Side-chain edits to a nanobody against a bacterial NUDIX hydrolase

The target was a bacterial NUDIX family hydrolase: MAQKISVTVDSVVFCKANNQFKVLLIQRKNEPFKDEWALPGGFVNEGENLETAAKRELLEETGVEVKSMQQVQAFGEPGRDPRGHTISIAFLSRIFCEEHLKPSDDAKDAQWFAIEKLHSMKLAFDHDEIINVAQQFL

The starting nanobody had this sequence: EVQLVESGGGLVQPGGSLTLSCAASGFTFEDFWMAWYRQAPGKKRELVAGVVDTRFIYYMDSVKGRFTISRDNAKNSVYLQMNSLRAEDTAVYYCAAQKRGEDDYLYWGQGTLVTVSS

The predicted pose of the binder on its target:
């Protein structure tokens, strides 16, 4: 019997203002990790390419539209998601901080956080590790 | 319609044991992640244990070795065996379900109260 493995995407979106990098986070609406901050992302739909899923979830949750995203790394520790064996493919983009964050009524709360503030925050899943890896590409 | 019905809560002394049960209906049980959450007064609801199948089981750190989650797909039921109970385990325990591969609403039961007190 084959094990079921889910695939998600997570987008690490950076902007730079006043020589400081910020990362775009959303506040989770649902359990697990309700009300905690997380990267924009979600499950890949059947038949959907990975980058397409990353752009779709980013747009849906934050209102941010990007032309392309760079695939960074897979994160596949079996316990990273308490709901099941889930592999996330992380994507990276850089945009201007002036981008409007709130165009969709369906969007969860979304905010830019200075990277220096992340060490004092509790992020959902393994998203702190994902951000640390993506920072190496800046 | 999805229904989750918990049972088995009650008053127990520290060091004691309880078995919680959750009967599910209204969905294809095998397609769902099943979990137990708990909420103590004034605290945030927290994930206690979750199960997909025998190869994927999750426990929060404070209950590892004391609690055992299991499911019986033939009976559409999930169980939480709670041993070596502590006062800190006092809470309302909720059965929860979510279809695998979807980050949407969890379905919730009404909850069953567990009180650990001398």
């Amino acid at each position: 019997m084959a094990q079921k493995i889910s695939v998600t995407v997570d987008s690490v979106v950076f902007c730079k203002a006043n020589n400081q990098f910020k990362v775009l986070l959303i506040q989770r609406k649902n359990e697990p990790f309700k009300d905690e901050w997380a990267l924009p992302g979600g499950f890949v739909n059947e038949g959907e390419n990975l980058e397409t899923a990353a752009k779709r979830e980013l747009l849906e949750e934050t209102g941010v539209e990007v032309k392309s995203m760079q695939q960074v790394q897979a994160f596949g520790e079996p316990g990273r998601d308490p709901r099941g064996h889930t592999i996330s493919i992380a994507f990276l983009s850089r945009i201007f901080c002036e981008e409007h964050l709130k165009p969709s009524d369906d969007a969860k709360d979304a905010q830019w956080f200075a990277i220096e503030k992340l060490h004092s925050m509790k992020l959902a899943f393994d998203h702190d590790e994902i951000i640390n890896v993506a920072q190496q590409f800046l | 319609e999805v229904q989750l019905v918990e049972s088995g809560g009650g008053l127990v002394q520290p060091g004691g044991s309880l078995t919680l049960s959750c009967a599910a209906s209204g969905f294809t049980f095998e397609d769902f992640w099943m979990a137990w959450y708990r909420q103590a007064p004034g605290k945030k609801r927290e994930l206690v244990a979750g199960v997909v199948d025998t190869r994927f089981i999750y426990y929060m750190d404070s209950v590892k070795g004391r609690f055992t989650i299991s499911r019986d797909n033939a009976k559409n039921s999930v169980y939480l065996q709670m041993n070596s109970l502590r006062a800190e385990d006092t809470a309302v325990y909720y059965c929860a379900a979510q279809k695998r591969g979807e980050d949407d609403y969890l379905y919730w039961g009404q909850g069953t109260l567990v009180t650990v007190s001398s």

Residues are numbered sequentially along each chain, not by an antibody scheme. All structures and binding outcomes here are predictions drawn from a modelled interface, not measurements.

The site consisted mostly of loops. Target Pro82 was surrounded by binder Trp33 in CDR1, Leu47 in the framework, and Phe56 and Tyr58 in CDR2. The binder's CDR3 reached target Lys4, Arg28, Phe43 and Arg83, while binder Tyr37, Leu106 and Trp108 lay against target Glu31. Each trial edited the working design, meaning the best nanobody so far, and was compared with it.

Trial 1 changed Asp103 to Trp and Asp104 to Gln in CDR3. Asp103 had formed salt bridges with target Arg28 and Arg83 and rested on Phe43, while Asp104 only grazed target Asn30. The pair was predicted to impair binding severely, and no reliable pose emerged. Replacing a carboxylate between arginines with a bulky neutral ring is a plausible cause, though neither edit was tested alone.

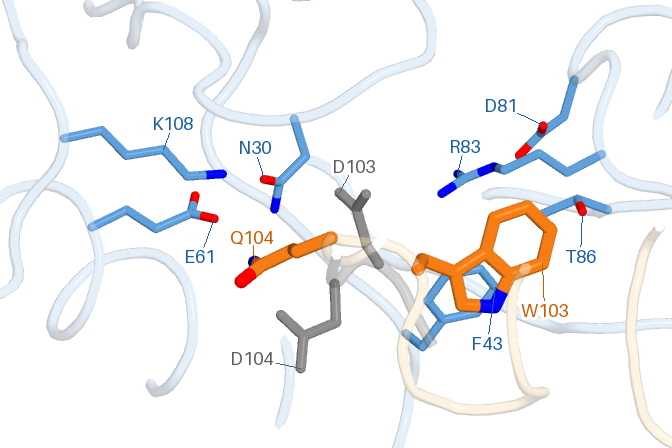
Asp103 to Trp and Asp104 to Gln, laid onto the earlier pose near target Asn30, Phe43 and Arg83, with old side chains gray, new ones orange and target residues blue. Here and below, any dashes link polar atoms that lie close in one sampled model; the text counts only contacts that most of the models share.

Trial 2 combined Phe56 to Met in CDR2 with Tyr105 to Asn in CDR3. Phe56 had lain against target Pro78, Pro82, Gly84 and His85, and Tyr105 had brushed target Asn30. The variant came out far behind in the prediction and could not be placed with confidence. Flexible Met may cover this loop less well than a flat ring, but the edit at 105 could also have contributed.

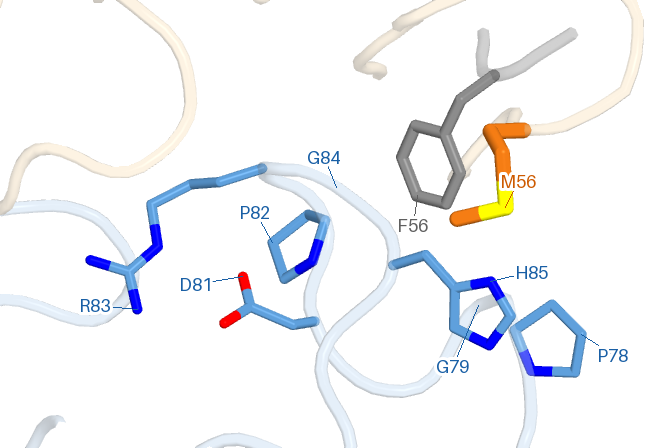
Phe56 to Met, beside target Pro78, Pro82, Gly84 and His85.

Trial 3 changed Glu102 to Thr, at a CDR3 position in faint contact with target Phe43 and Arg83. By the model, this variant was more likely to bind, and it became the working design. Thr102 touched the same residues just as lightly. Elsewhere, binder Arg100 lost its hydrogen bond to the target Lys4 backbone, binder Asp103 its salt bridge with target Arg28, and binder Leu106 its contact with target Glu31. The contacts do not explain the gain.

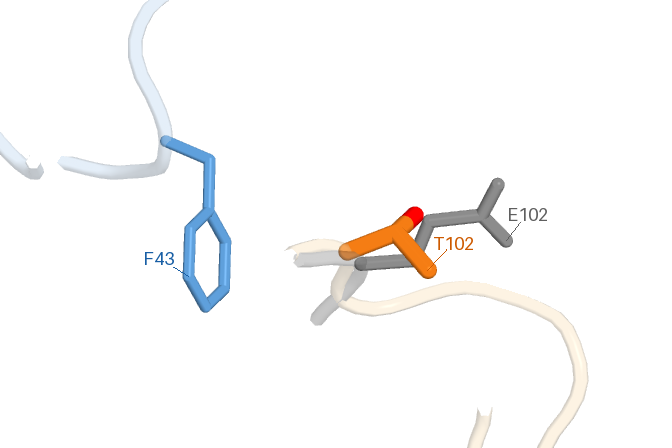
Glu102 to Thr, near target Phe43.

Trial 4 changed Asp53 to Ala in CDR2. In the working design, Asp53 formed a salt bridge with target Lys4. The edit was predicted to impair binding. Ala53 found no lasting partner, and binder Lys44 lost a hydrogen bond to the backbone of target Lys34. Binder Thr102 gained a backbone hydrogen bond to target Arg83 and binder Leu106 returned to target Glu31, but these apparently could not replace the charge pair.

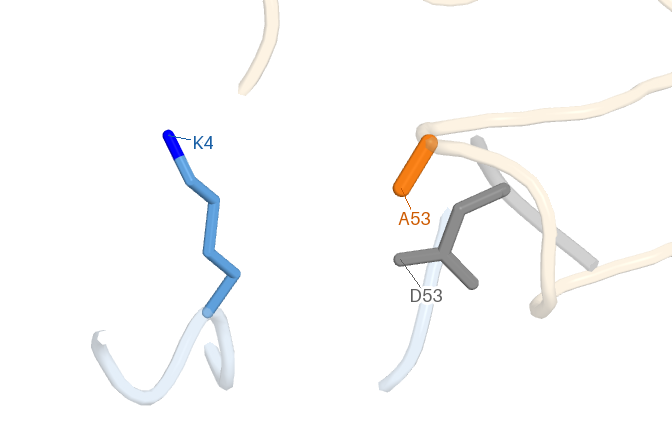
Asp53 to Ala, beside target Lys4.

Trial 5 changed Tyr58 to Trp in CDR2, where the tyrosine had rested on target Pro82. The variant came out far ahead in the prediction, and Trp58 was carried forward with Thr102. The new ring reached target Gly79 as well as Pro82, and binder Phe56 regained contact with that proline. The larger indole probably covered more of the loop, whose proline ring and exposed glycine backbone suit a flat aromatic face.

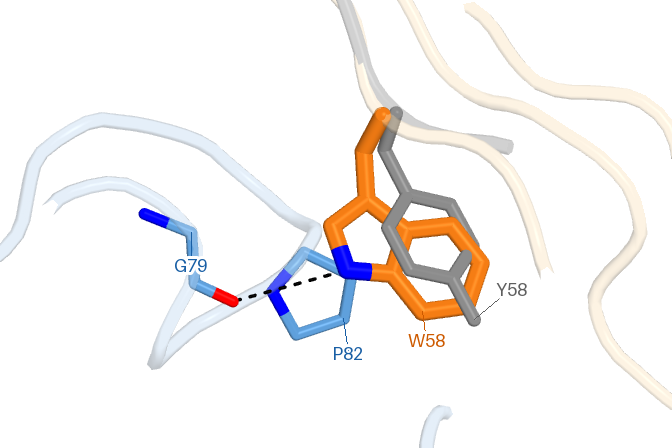
Tyr58 to Trp, with target Gly79 and Pro82.

Trial 6 changed Asp53 to Pro, again replacing the partner of target Lys4. The model made this variant far less likely to bind and gave it no dependable pose. Like Ala, Pro cannot form a salt bridge. It also restricts the backbone, so it may have distorted CDR2.

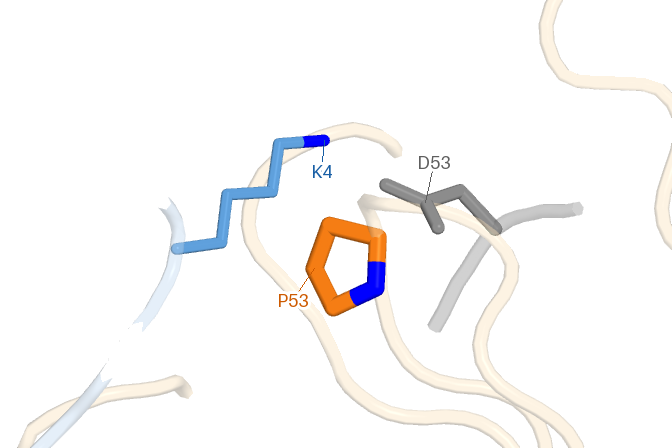
Asp53 to Pro, laid onto the earlier pose beside target Lys4.

Trial 7 changed Gly101 to His in CDR3, where the glycine had only skimmed target Ser6 and Phe43. Predicted binding fell sharply, and the placement of the nanobody was uncertain. Glycine fits tight spaces and allows unusual backbone angles, and either property could have mattered here.

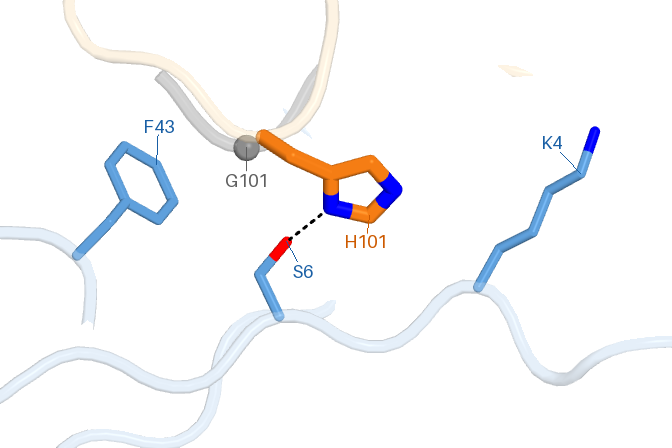
Gly101 to His, among target Lys4, Ser6 and Phe43.

Trial 8 changed Thr102 to Val, exchanging a hydroxyl for a methyl in a residue that lightly touched target Phe43 and Arg83. The edit was predicted to impair binding greatly. Val102 kept those faint contacts, while binder Asp103 and Leu106 regained target Arg28 and Glu31, respectively. The contacts offer no explanation, although a small polar residue may suit this part of CDR3.

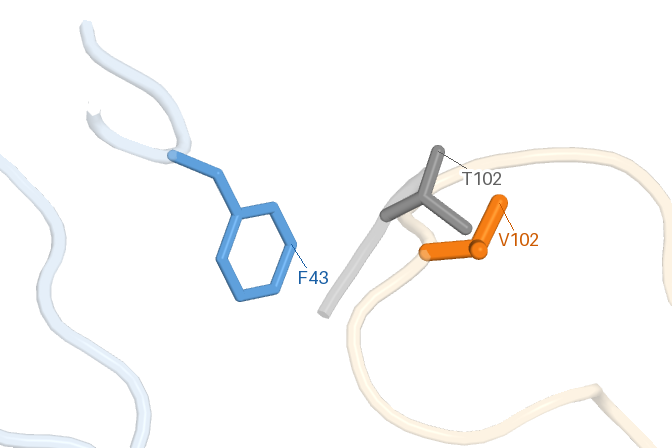
Thr102 to Val, near target Phe43.

Trial 9 changed Phe56 to Ser. In the working design, this ring covered target Gly79, Pro82, Gly84 and His85. The variant fell far behind in the prediction. Ser56 scarcely reached target Gly84 and His85, binder Asp53 lost its salt bridge, and binder Arg55 came away from target Met1 and Lys4. The ring probably both covered the loop and steadied the rest of CDR2.

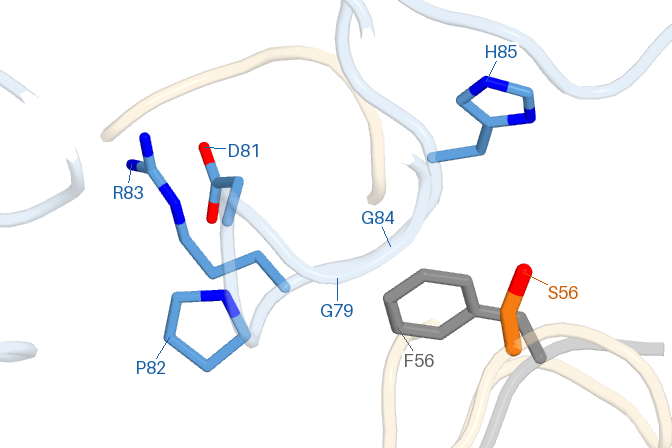
Phe56 to Ser, beside target Gly79, Pro82, Gly84 and His85.

Trial 10 paired Phe56 to Tyr with Trp58 to Tyr. Both old rings had contacted target Gly79 and Pro82, with Phe56 also meeting target Gly84 and His85. By the model, the variant was less likely to bind. Tyr56 hydrogen-bonded to the target backbone at Gly79, Asp81 and Gly84 and still lay against Gly84 and His85, while Tyr58 kept only target Pro82. Undoing the edit from trial 5 could account for the decline, so the effect of Tyr56 itself remained open.

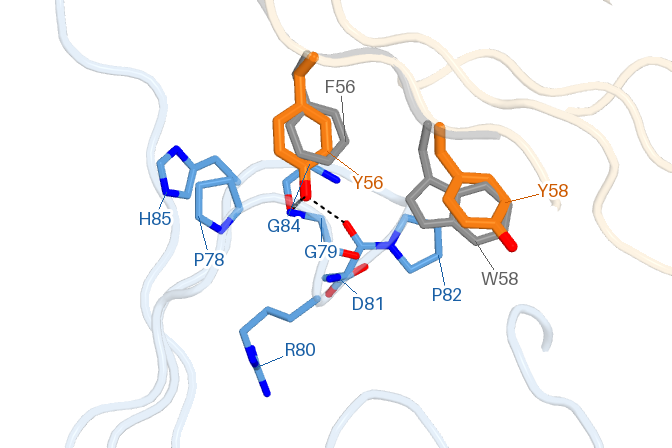
Phe56 to Tyr and Trp58 to Tyr, with target Gly79, Asp81, Pro82, Gly84 and His85.

Trial 11 changed Arg100 to Asn in CDR3. The arginine had leaned on target Lys4, bringing positive charges close together. The edit was predicted to impair binding heavily, and no trustworthy pose was found. Removing the repulsion was evidently not enough. Short, polar Asn also lacks the hydrocarbon stretch of Arg, which may have helped support the loop.

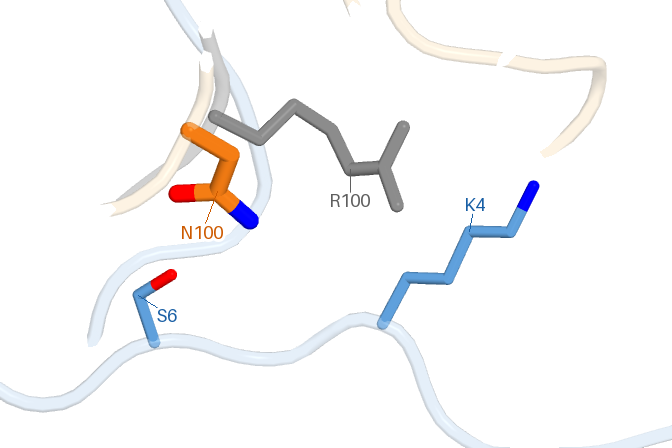
Arg100 to Asn, laid onto the earlier pose near target Lys4 and Ser6.

Trial 12 changed Gly101 to Met, at the position that skirted target Ser6 and Phe43. This variant came out far behind in the prediction. Met101 settled against target Ser6, while binder Arg55 lost its contact with target Met1. Making room for the side chain may have cost more than its new contact returned.

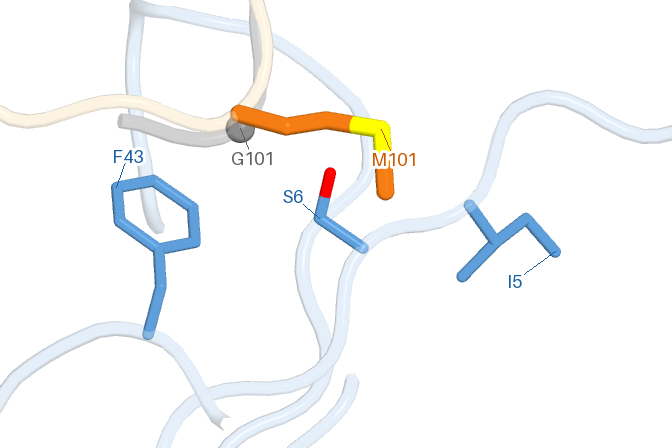
Gly101 to Met, among target Ile5, Ser6 and Phe43.

Trial 13 changed Gly101 to Thr, placing a short, branched side chain where glycine had brushed target Ser6 and Phe43. The result was much less likely to bind, by the model. Thr101 made no stable target contact, binder Asp53 lost its salt bridge, and binder Phe56 traded target Pro82 for Pro78. These changes in CDR2 suggest that the edit shifted how the whole nanobody sat.

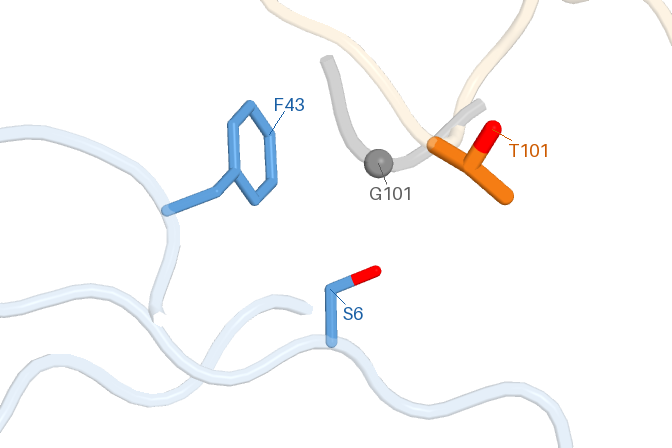
Gly101 to Thr, near target Ser6 and Phe43.

Trial 14 joined Val52 to Gln in CDR2 with Gly101 to Met. Val52 had made glancing contact with target Lys4, Arg83 and Gly84, as Gly101 had with target Ser6 and Phe43. A large loss of binding was predicted, with no convincing pose. Since Met101 had done poorly alone, the trial said little about Gln52.

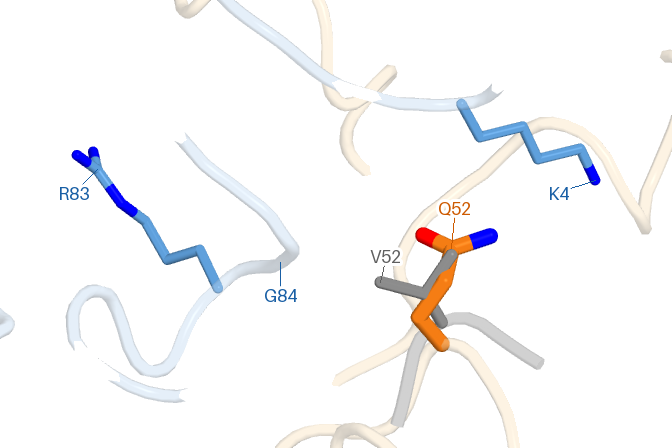
Val52 to Gln, among target Lys4, Arg83 and Gly84.

Trial 15 changed Gly101 to Tyr, adding a ring where glycine had grazed target Ser6 and Phe43. The prediction put it far behind the working design. Tyr101 met target Ser6, and CDR3 gained polar contacts with target Arg28, Asn30 and Arg83. However, binder Asp53 lost target Lys4, and binder Asp103 left target Phe43. The similar outcomes of such different side chains suggest that position 101 needed the small size or flexibility of glycine.

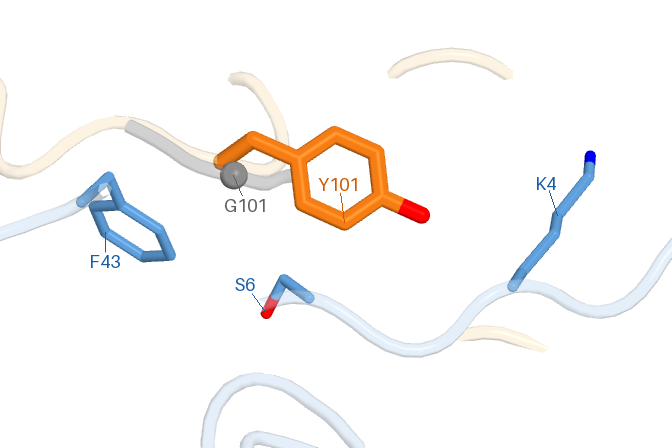
Gly101 to Tyr, among target Lys4, Ser6 and Phe43.

Trial 16 combined Phe32 to Tyr in CDR1 with Arg100 to Ile in CDR3. Phe32 had no persistent target contact, and Arg100 lay against the like-charged target Lys4. The pair was predicted to improve binding, and both edits were kept. Neither new residue held a target contact, but binder Asp103 regained its salt bridge with target Arg28 and binder Leu106 returned to target Glu31. Ile may have relieved the repulsion while keeping nonpolar bulk that Asn lacked, although its effect cannot be separated from that of Tyr32.

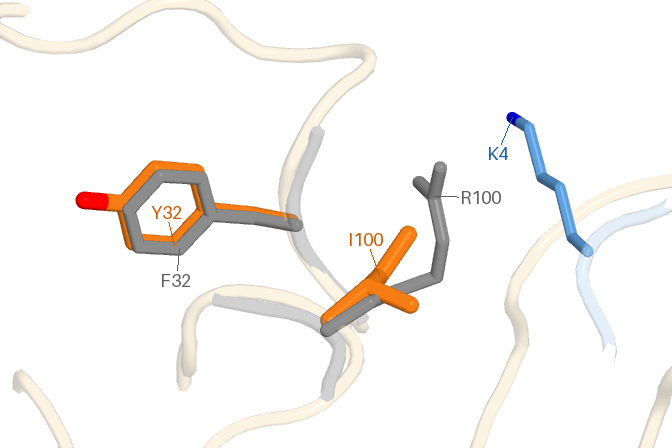
Arg100 to Ile and Phe32 to Tyr, shown with target Lys4.

The best design overall carried Tyr32, Trp58, Ile100 and Thr102. It had a confidently modelled interface and was predicted to be far more likely to bind than the start.

Its sequence was: EVQLVESGGGLVQPGGSLTLSCAASGFTFEDYWMAWYRQAPGKKRELVAGVVDTRFIWYMDSVKGRFTISRDNAKNSVYLQMNSLRAEDTAVYYCAAQKIGTDDYLYWGQGTLVTVSS

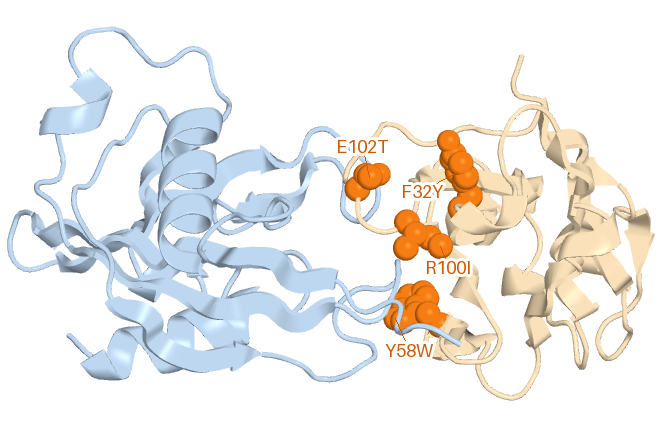
The whole final complex, with the target pale blue, the binder pale orange and the side chains that differ from the start as orange spheres.

Against this target, the predictions favor broad aromatic cover of the loop from Gly79 to His85. Binder Trp58 and Phe56 supplied it, together with Trp33, which also hydrogen-bonded to the backbone of target Pro82, and with support from binder Leu47. They also favor acidic side chains opposite the target's basic ones: binder Asp53 against target Lys4, and binder Asp103 against target Arg28 and Arg83. Binder Tyr37, Leu106 and Trp108 completed the interface around target Glu31, though no edit tested them.

In the binder's CDR3, the predictions favor Gly at 101 and Thr at 102, even though both hardly touched the target, and Ile at 100 when accompanied by Tyr32. They argue against shrinking the ring at 56 or 58, removing the acid at 53 or probably at 103, placing Asn at 100 or Val at 102, and filling position 101 to gain a contact.